Scientist: Which surface of the target, a bacterial RelE/ParE family toxin from a type II toxin-antitoxin system, does this 94-residue minibinder cover?

The target is: MAYQITIRKRAVKILEDINEPFYSKIKKAVYSLADNPRPTGYKKLKGRNGYRIRVSNYRIIYEVFDDVLLVDVITLGHRKDIY

The starting binder is: MARYFIYLLQDVDMDRLRRLAEEAARKYGAILESVLPREEIVRFNRENGLPEPASRGAGLVVAQATEDNVMSMAFELAYRLDVDVLIIGEAESQ

Colleague: It covers an exposed strand, Gln4 to Ile7, the following Arg8, and a helical surface from Lys9 to Asp35. The binder's fourth strand pairs with that strand, and its third helix lies against the helical surface. All structures and outcomes here are computed predictions rather than measurements.

Scientist: The start is our working design. What if binder Asp68 goes to Asn, Asp84 to Val and Ile87 to Phe?

Colleague: Asp68, in the third helix, meets target Lys27 and Tyr31; loop residue Asp84 touches target Arg8 and Lys9; and Ile87, in the fourth strand, pairs its backbone with target Ile5. This candidate is expected to be a far weaker binder. It has no reliable placement, and the changes' effects cannot be separated.

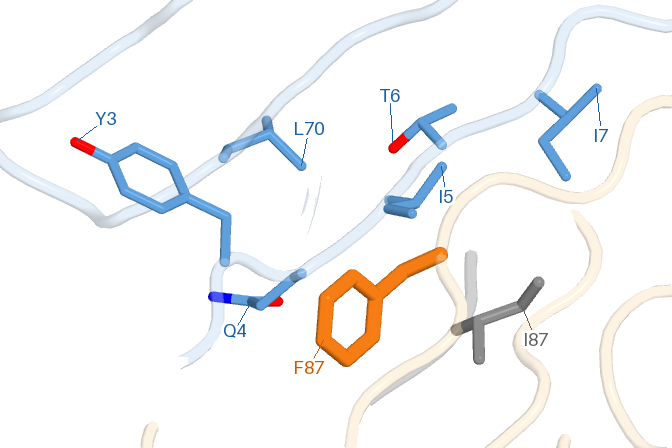
Ile87 to Phe, overlaid on the earlier pose near target Ile5 and Ile7, with the old side chain gray, the new orange and target residues blue. The close-ups each come from a single predicted structure, whose polar contacts are dashed; some don't hold up in repeat predictions, and the text doesn't count them.

Scientist: And Ile87 to Lys alone, at that backbone hydrogen bond?

Colleague: That is predicted to be very damaging, leaving the binding arrangement uncertain. Lysine has the same backbone, so the side chain probably matters for seating the strand.

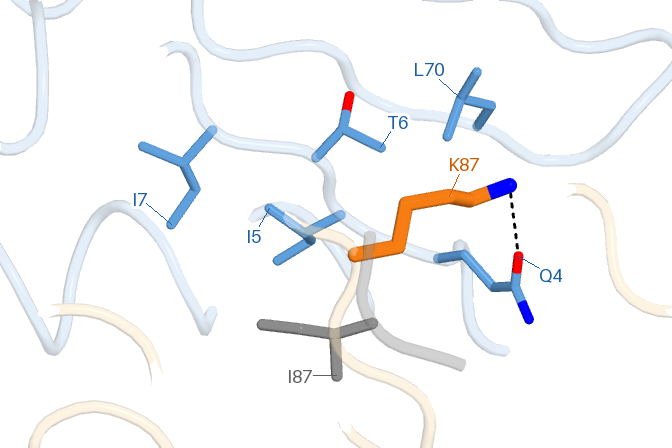
Ile87 to Lys, beside target Ile5, Thr6 and Ile7.

Scientist: What about Phe75 to Met, in the third helix?

Colleague: Phe75 rests against target Ile7, Leu15 and Lys27. The change is expected to enhance affinity and joins the working design. Methionine keeps target Ile7 and Leu15 and trades Lys27 for Val12; a flexible chain may fit this hydrophobic patch better than a rigid ring.

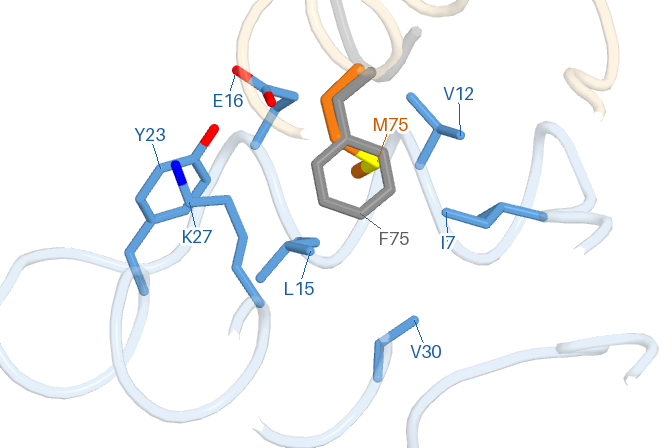
Phe75 to Met, among target Ile7, Val12, Leu15 and Lys27.

Scientist: Suppose Leu9 goes to Val, Pro51 to Tyr and Tyr79 to Asp.

Colleague: Loop residues Leu9 and Pro51 graze target Thr6 and Gln4 respectively, while helical Tyr79 covers target Val12, Lys13 and Glu16. The set is expected to reduce affinity sharply. Neither loop position holds a contact afterward. Asp79 forms a salt bridge with target Lys13 but sits near Glu16, so repulsion and lost aromatic packing may contribute.

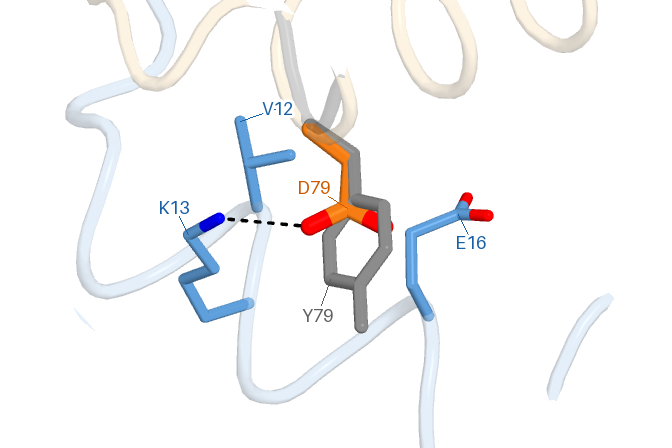
Tyr79 to Asp, facing target Val12, Lys13 and Glu16.

Scientist: How does Met71 to Tyr fare?

Colleague: From the third helix, Met71 touches target Ile7, Lys27, Val30 and Tyr31. Tyrosine is predicted to be advantageous and is carried forward. It exchanges target Val30 for Ile5, while binder Met75 gains target Tyr23 and Lys27. The ring plausibly fills the space between the target's strand and helix.

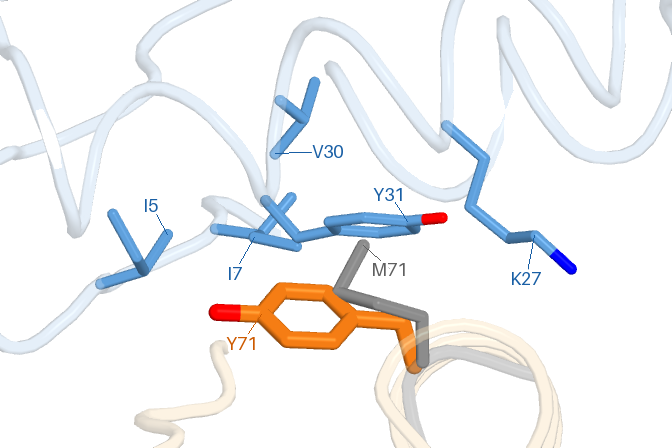
Met71 to Tyr, with target Ile5, Ile7, Lys27 and Tyr31.

Scientist: What of Asp82 to His, Asp84 to Glu and Leu86 to Lys?

Colleague: Loop residue Asp82 forms salt bridges with target Lys9 and Lys13, Asp84 hydrogen-bonds to that Lys9's backbone, and strand residue Leu86 touches target Gln4. A much weaker binder is expected, with no dependable docking. Removing negative charge beside the target's lysines is one possible cause.

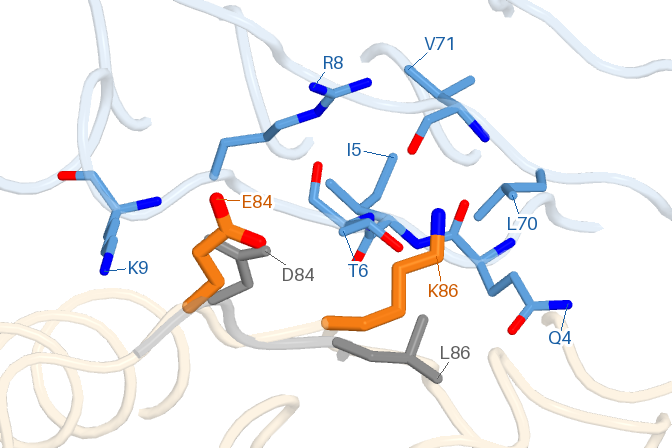
Asp84 to Glu and Leu86 to Lys, overlaid on the earlier pose near target Gln4, Arg8 and Lys9.

Scientist: And Ser72 to Trp?

Colleague: This helix serine hydrogen-bonds to target Lys27. Replacing it is predicted to be severely damaging. Tryptophan leans on the lysine without that bond, and binder Met75 loses target Tyr23, suggesting that the bulk disturbs neighboring packing.

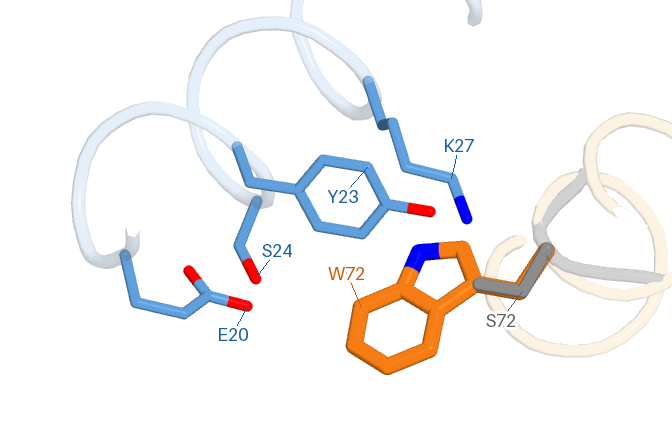
Ser72 to Trp, near target Tyr23, Ser24 and Lys27.

Scientist: What happens with Met75 to Leu?

Colleague: Met75 now contacts target Ile7, Val12, Leu15, Tyr23 and Lys27. Leucine is predicted to be tolerated, with no real gain, so methionine stays. Leucine reaches the same residues plus target Glu16, apparently filling the space about equally well.

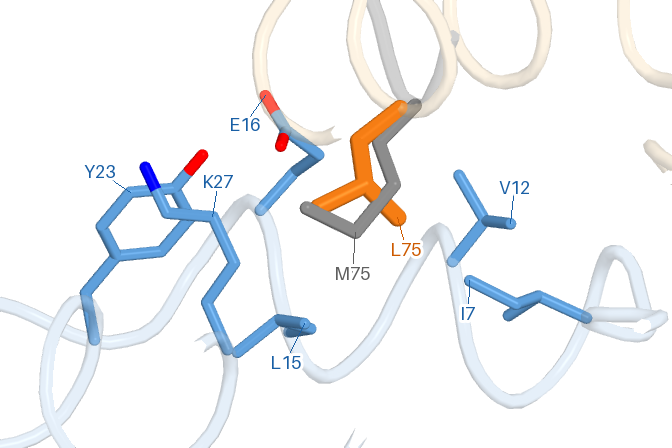
Met75 to Leu, amid target Val12, Leu15, Glu16 and Tyr23.

Scientist: How about Ile87 to Tyr?

Colleague: Besides pairing with target Ile5, Ile87 now nestles against target Ile7. The change is expected to reduce affinity greatly. Tyrosine only brushes target Gln4 and Ile5, the backbone bond disappears, and binder Met75 loses target Tyr23 and Lys27. The ring may pry the strands apart.

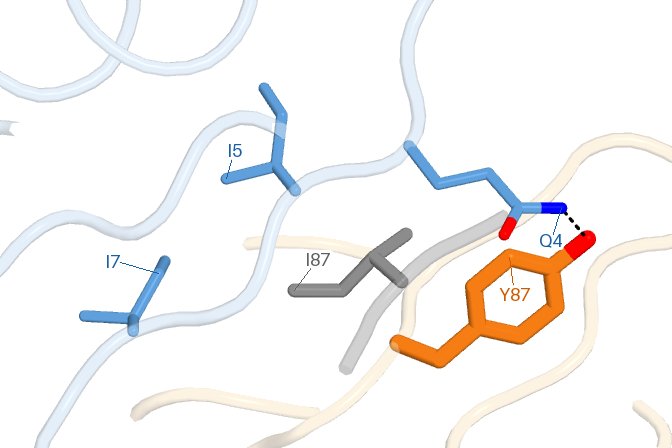
Ile87 to Tyr, beside target Gln4, Ile5 and Ile7.

Scientist: And Asp68 to Val?

Colleague: Asp68 has a salt bridge and a backbone hydrogen bond with target Lys27, and a hydrogen bond with Tyr31. Affinity is expected to be about unchanged, and the working design stands. Valine keeps only packing against target Tyr31, and binder Met75 loses target Tyr23. Perhaps those polar bonds barely repay the cost of shedding water.

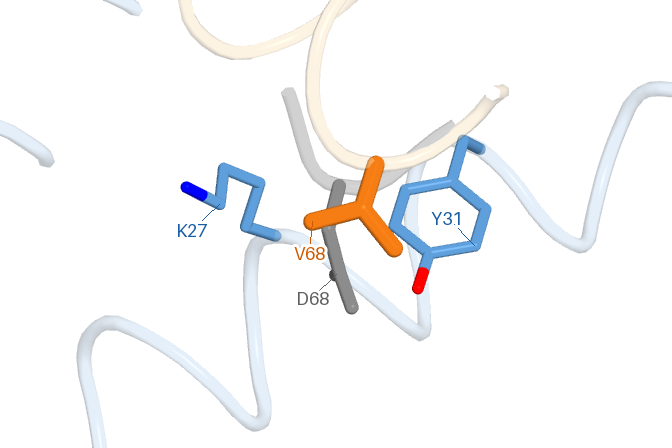
Asp68 to Val, next to target Lys27 and Tyr31.

Scientist: Take Glu67 to Tyr, Asp68 to Leu and Ser72 to Val together.

Colleague: Helical Glu67 lies on target Tyr31 near the similarly charged Asp35, and the other two bond to target Lys27. The combination is predicted to be highly damaging, and no trustworthy complex emerges. Stripping both polar partners from that lysine could be responsible, though no change is isolated.

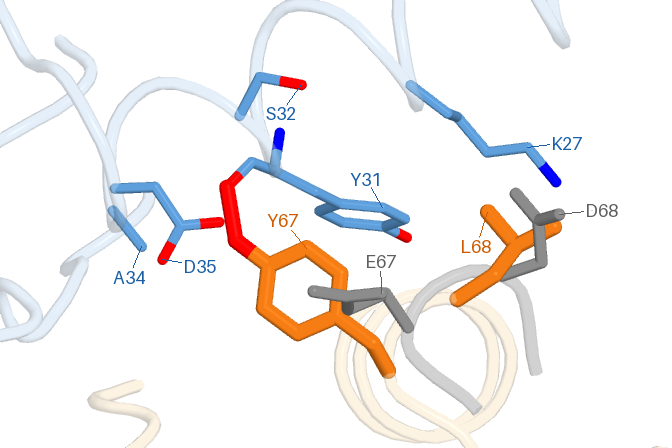
Asp68 to Leu and Glu67 to Tyr, with target Lys27, Tyr31 and Asp35.

Scientist: What does Pro53 to Ser do?

Colleague: This loop proline has no consistent target contact. Serine is predicted to be neutral and is not adopted here. It makes no lasting contact either, which probably explains the indifference.

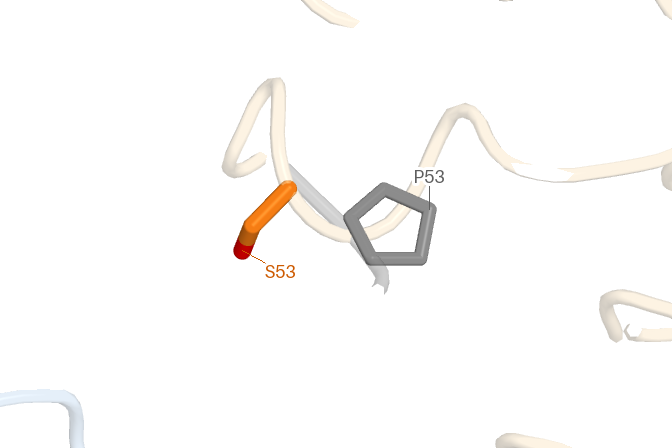
Pro53 to Ser, with no target residue close enough to draw.

Scientist: Consider Glu67 to Lys, Asp68 to Phe and Ala78 to Ile.

Colleague: Glu67 and Asp68 share target Tyr31, Asp68 also holds target Lys27, and helical Ala78 touches target Val12. The candidate is expected to be neither a stronger nor a weaker binder, and is set aside. Lys67 gains a salt bridge with target Asp35, Phe68 packs without polar bonds, and Ile78 adds target Ile7 and Lys9. With nearby contacts also shifting, gains and losses may cancel.

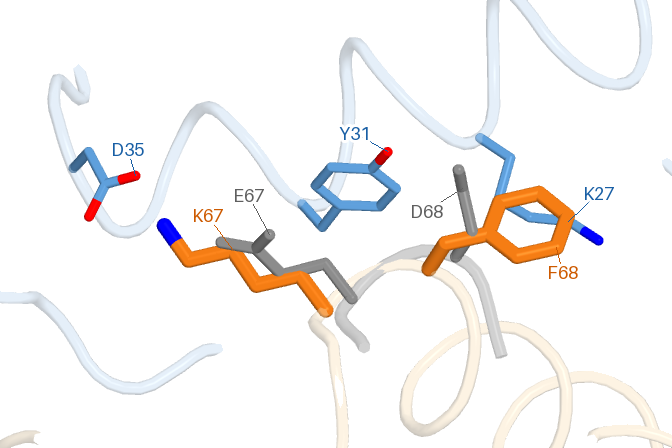
Asp68 to Phe and Glu67 to Lys, facing target Lys27, Tyr31 and Asp35.

Scientist: And Asp15 to Glu, Met75 to Leu and Asp84 to Ser?

Colleague: Asp15, in the first helix, has no stable target contact; Met75 occupies the hydrophobic patch; Asp84 meets target Arg8 and the Lys9 backbone. These changes are predicted to be tolerated, without displacing the working design. Glu15 stays uninvolved, Leu75 again adds target Glu16, and Ser84 preserves both of aspartate's contacts, suggesting that a small polar group suffices there.

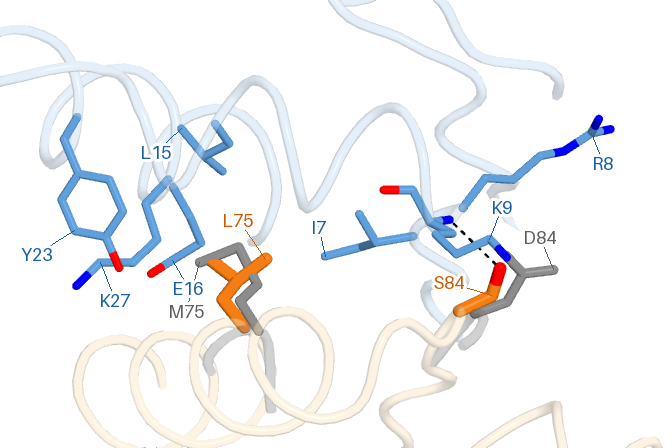
Met75 to Leu and Asp84 to Ser, with target Arg8, Lys9, Leu15 and Glu16.

Scientist: What if Ile87 goes to Asp?

Colleague: Ile87 still engages target Ile5 and Ile7. A far weaker binder is expected, with no convincing placement. Since both charges and a large ring fare badly here, the site probably needs isoleucine's size as well as its hydrophobicity.

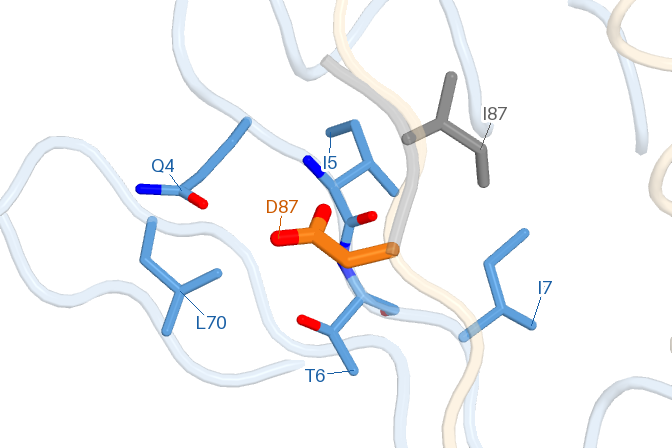
Ile87 to Asp, overlaid on the earlier pose beside target Ile5 and Ile7.

Scientist: And Asp84 to Phe?

Colleague: The aspartate lies against target Arg8 and bonds to the Lys9 backbone. This change is expected to reduce affinity steeply, and the binder's position becomes uncertain. Phenylalanine's side chain cannot make that hydrogen bond and may crowd the loop.

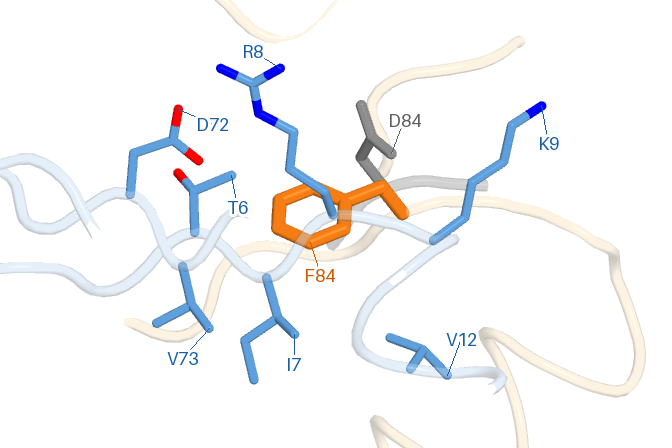
Asp84 to Phe, overlaid on the earlier pose near target Arg8 and Lys9.

Scientist: What about Pro53 to Ser, Met75 to Leu and Ala78 to Gly?

Colleague: Pro53 has no regular partner, Met75 fills the hydrophobic patch, and Ala78 touches target Val12. This candidate is expected to be a stronger binder and becomes the working design. Ser53 skims target Gln4, Leu75 adds target Glu16, and Gly78 scarcely reaches target Val12. Binder Val85 and Leu86 gain packing against target Ile7 and Thr6 respectively. The first two changes are neutral individually, so glycine may let the binder settle closer, but the benefit could require the combination.

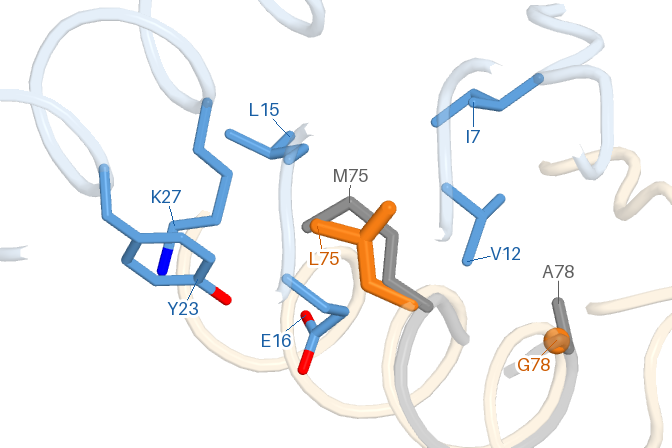
Met75 to Leu and Ala78 to Gly, among target Ile7, Val12 and Leu15.

Scientist: How does Leu75 to Lys turn out?

Colleague: Leu75 contacts target Ile7, Val12, Leu15, Glu16, Tyr23 and Lys27. Lysine is predicted to be very damaging, with no credible bound arrangement. Burying a charge in this largely nonpolar site is the likely cost.

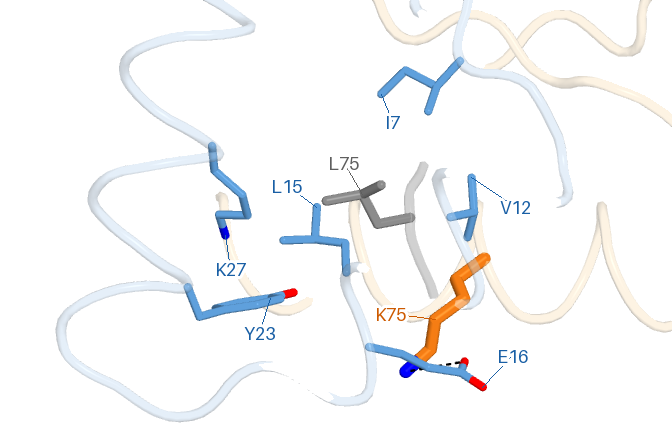
Leu75 to Lys, amid target Ile7, Val12, Leu15 and Tyr23.

Scientist: And Ser55 to Asn?

Colleague: This loop serine lacks a persistent target contact. The change is expected to leave affinity about the same and is not kept. Asparagine finds no partner either, so the position seems peripheral.

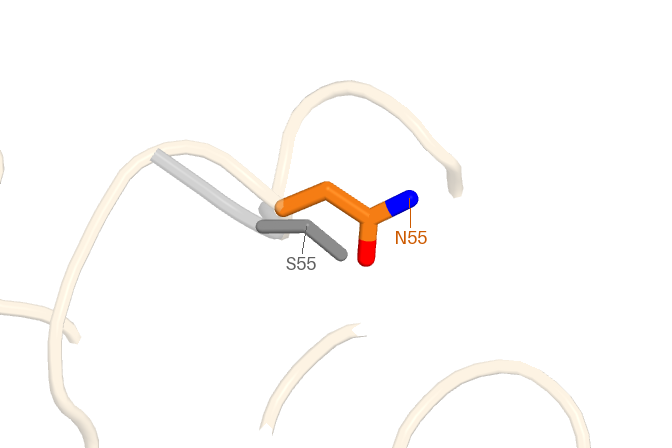
Ser55 to Asn, with no target residue near enough to show.

Scientist: Which design comes out best overall?

Colleague: The one carrying Pro53 to Ser, Met71 to Tyr, Phe75 to Leu and Ala78 to Gly. It is expected to be a far stronger binder than the start, and its interface is confidently predicted.

Its sequence is: MARYFIYLLQDVDMDRLRRLAEEAARKYGAILESVLPREEIVRFNRENGLPESASRGAGLVVAQATEDNVYSMALELGYRLDVDVLIIGEAESQ

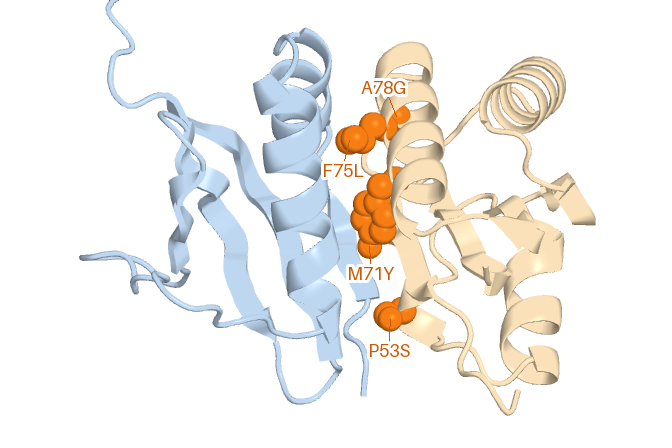
The whole final complex, with the target pale blue, the binder pale orange and side chains that differ from the start as orange spheres.

Scientist: So what does this target want from a binder?

Colleague: The predictions favor a hydrophobic center beside paired strands. On the binder, that means tyrosine at 71, spanning target Ile5 and Tyr31; leucine or methionine at 75, against target Ile7, Val12 and Leu15; and isoleucine at 87, which with Val85 pairs along the target's strand.

Around that center, they favor a small hydrogen-bonding residue at binder position 84, aspartate or serine, and serine at 72 for target Lys27. Binder Tyr79 and Asp82 seem worth keeping, although they change only in groups, and glycine at 78 is favored alongside Ser53 and Leu75. Positions 67 and 68 appear more permissive.

They argue against charges or large rings at binder position 87, lysine at 75, and bulky aromatics at 72 or 84.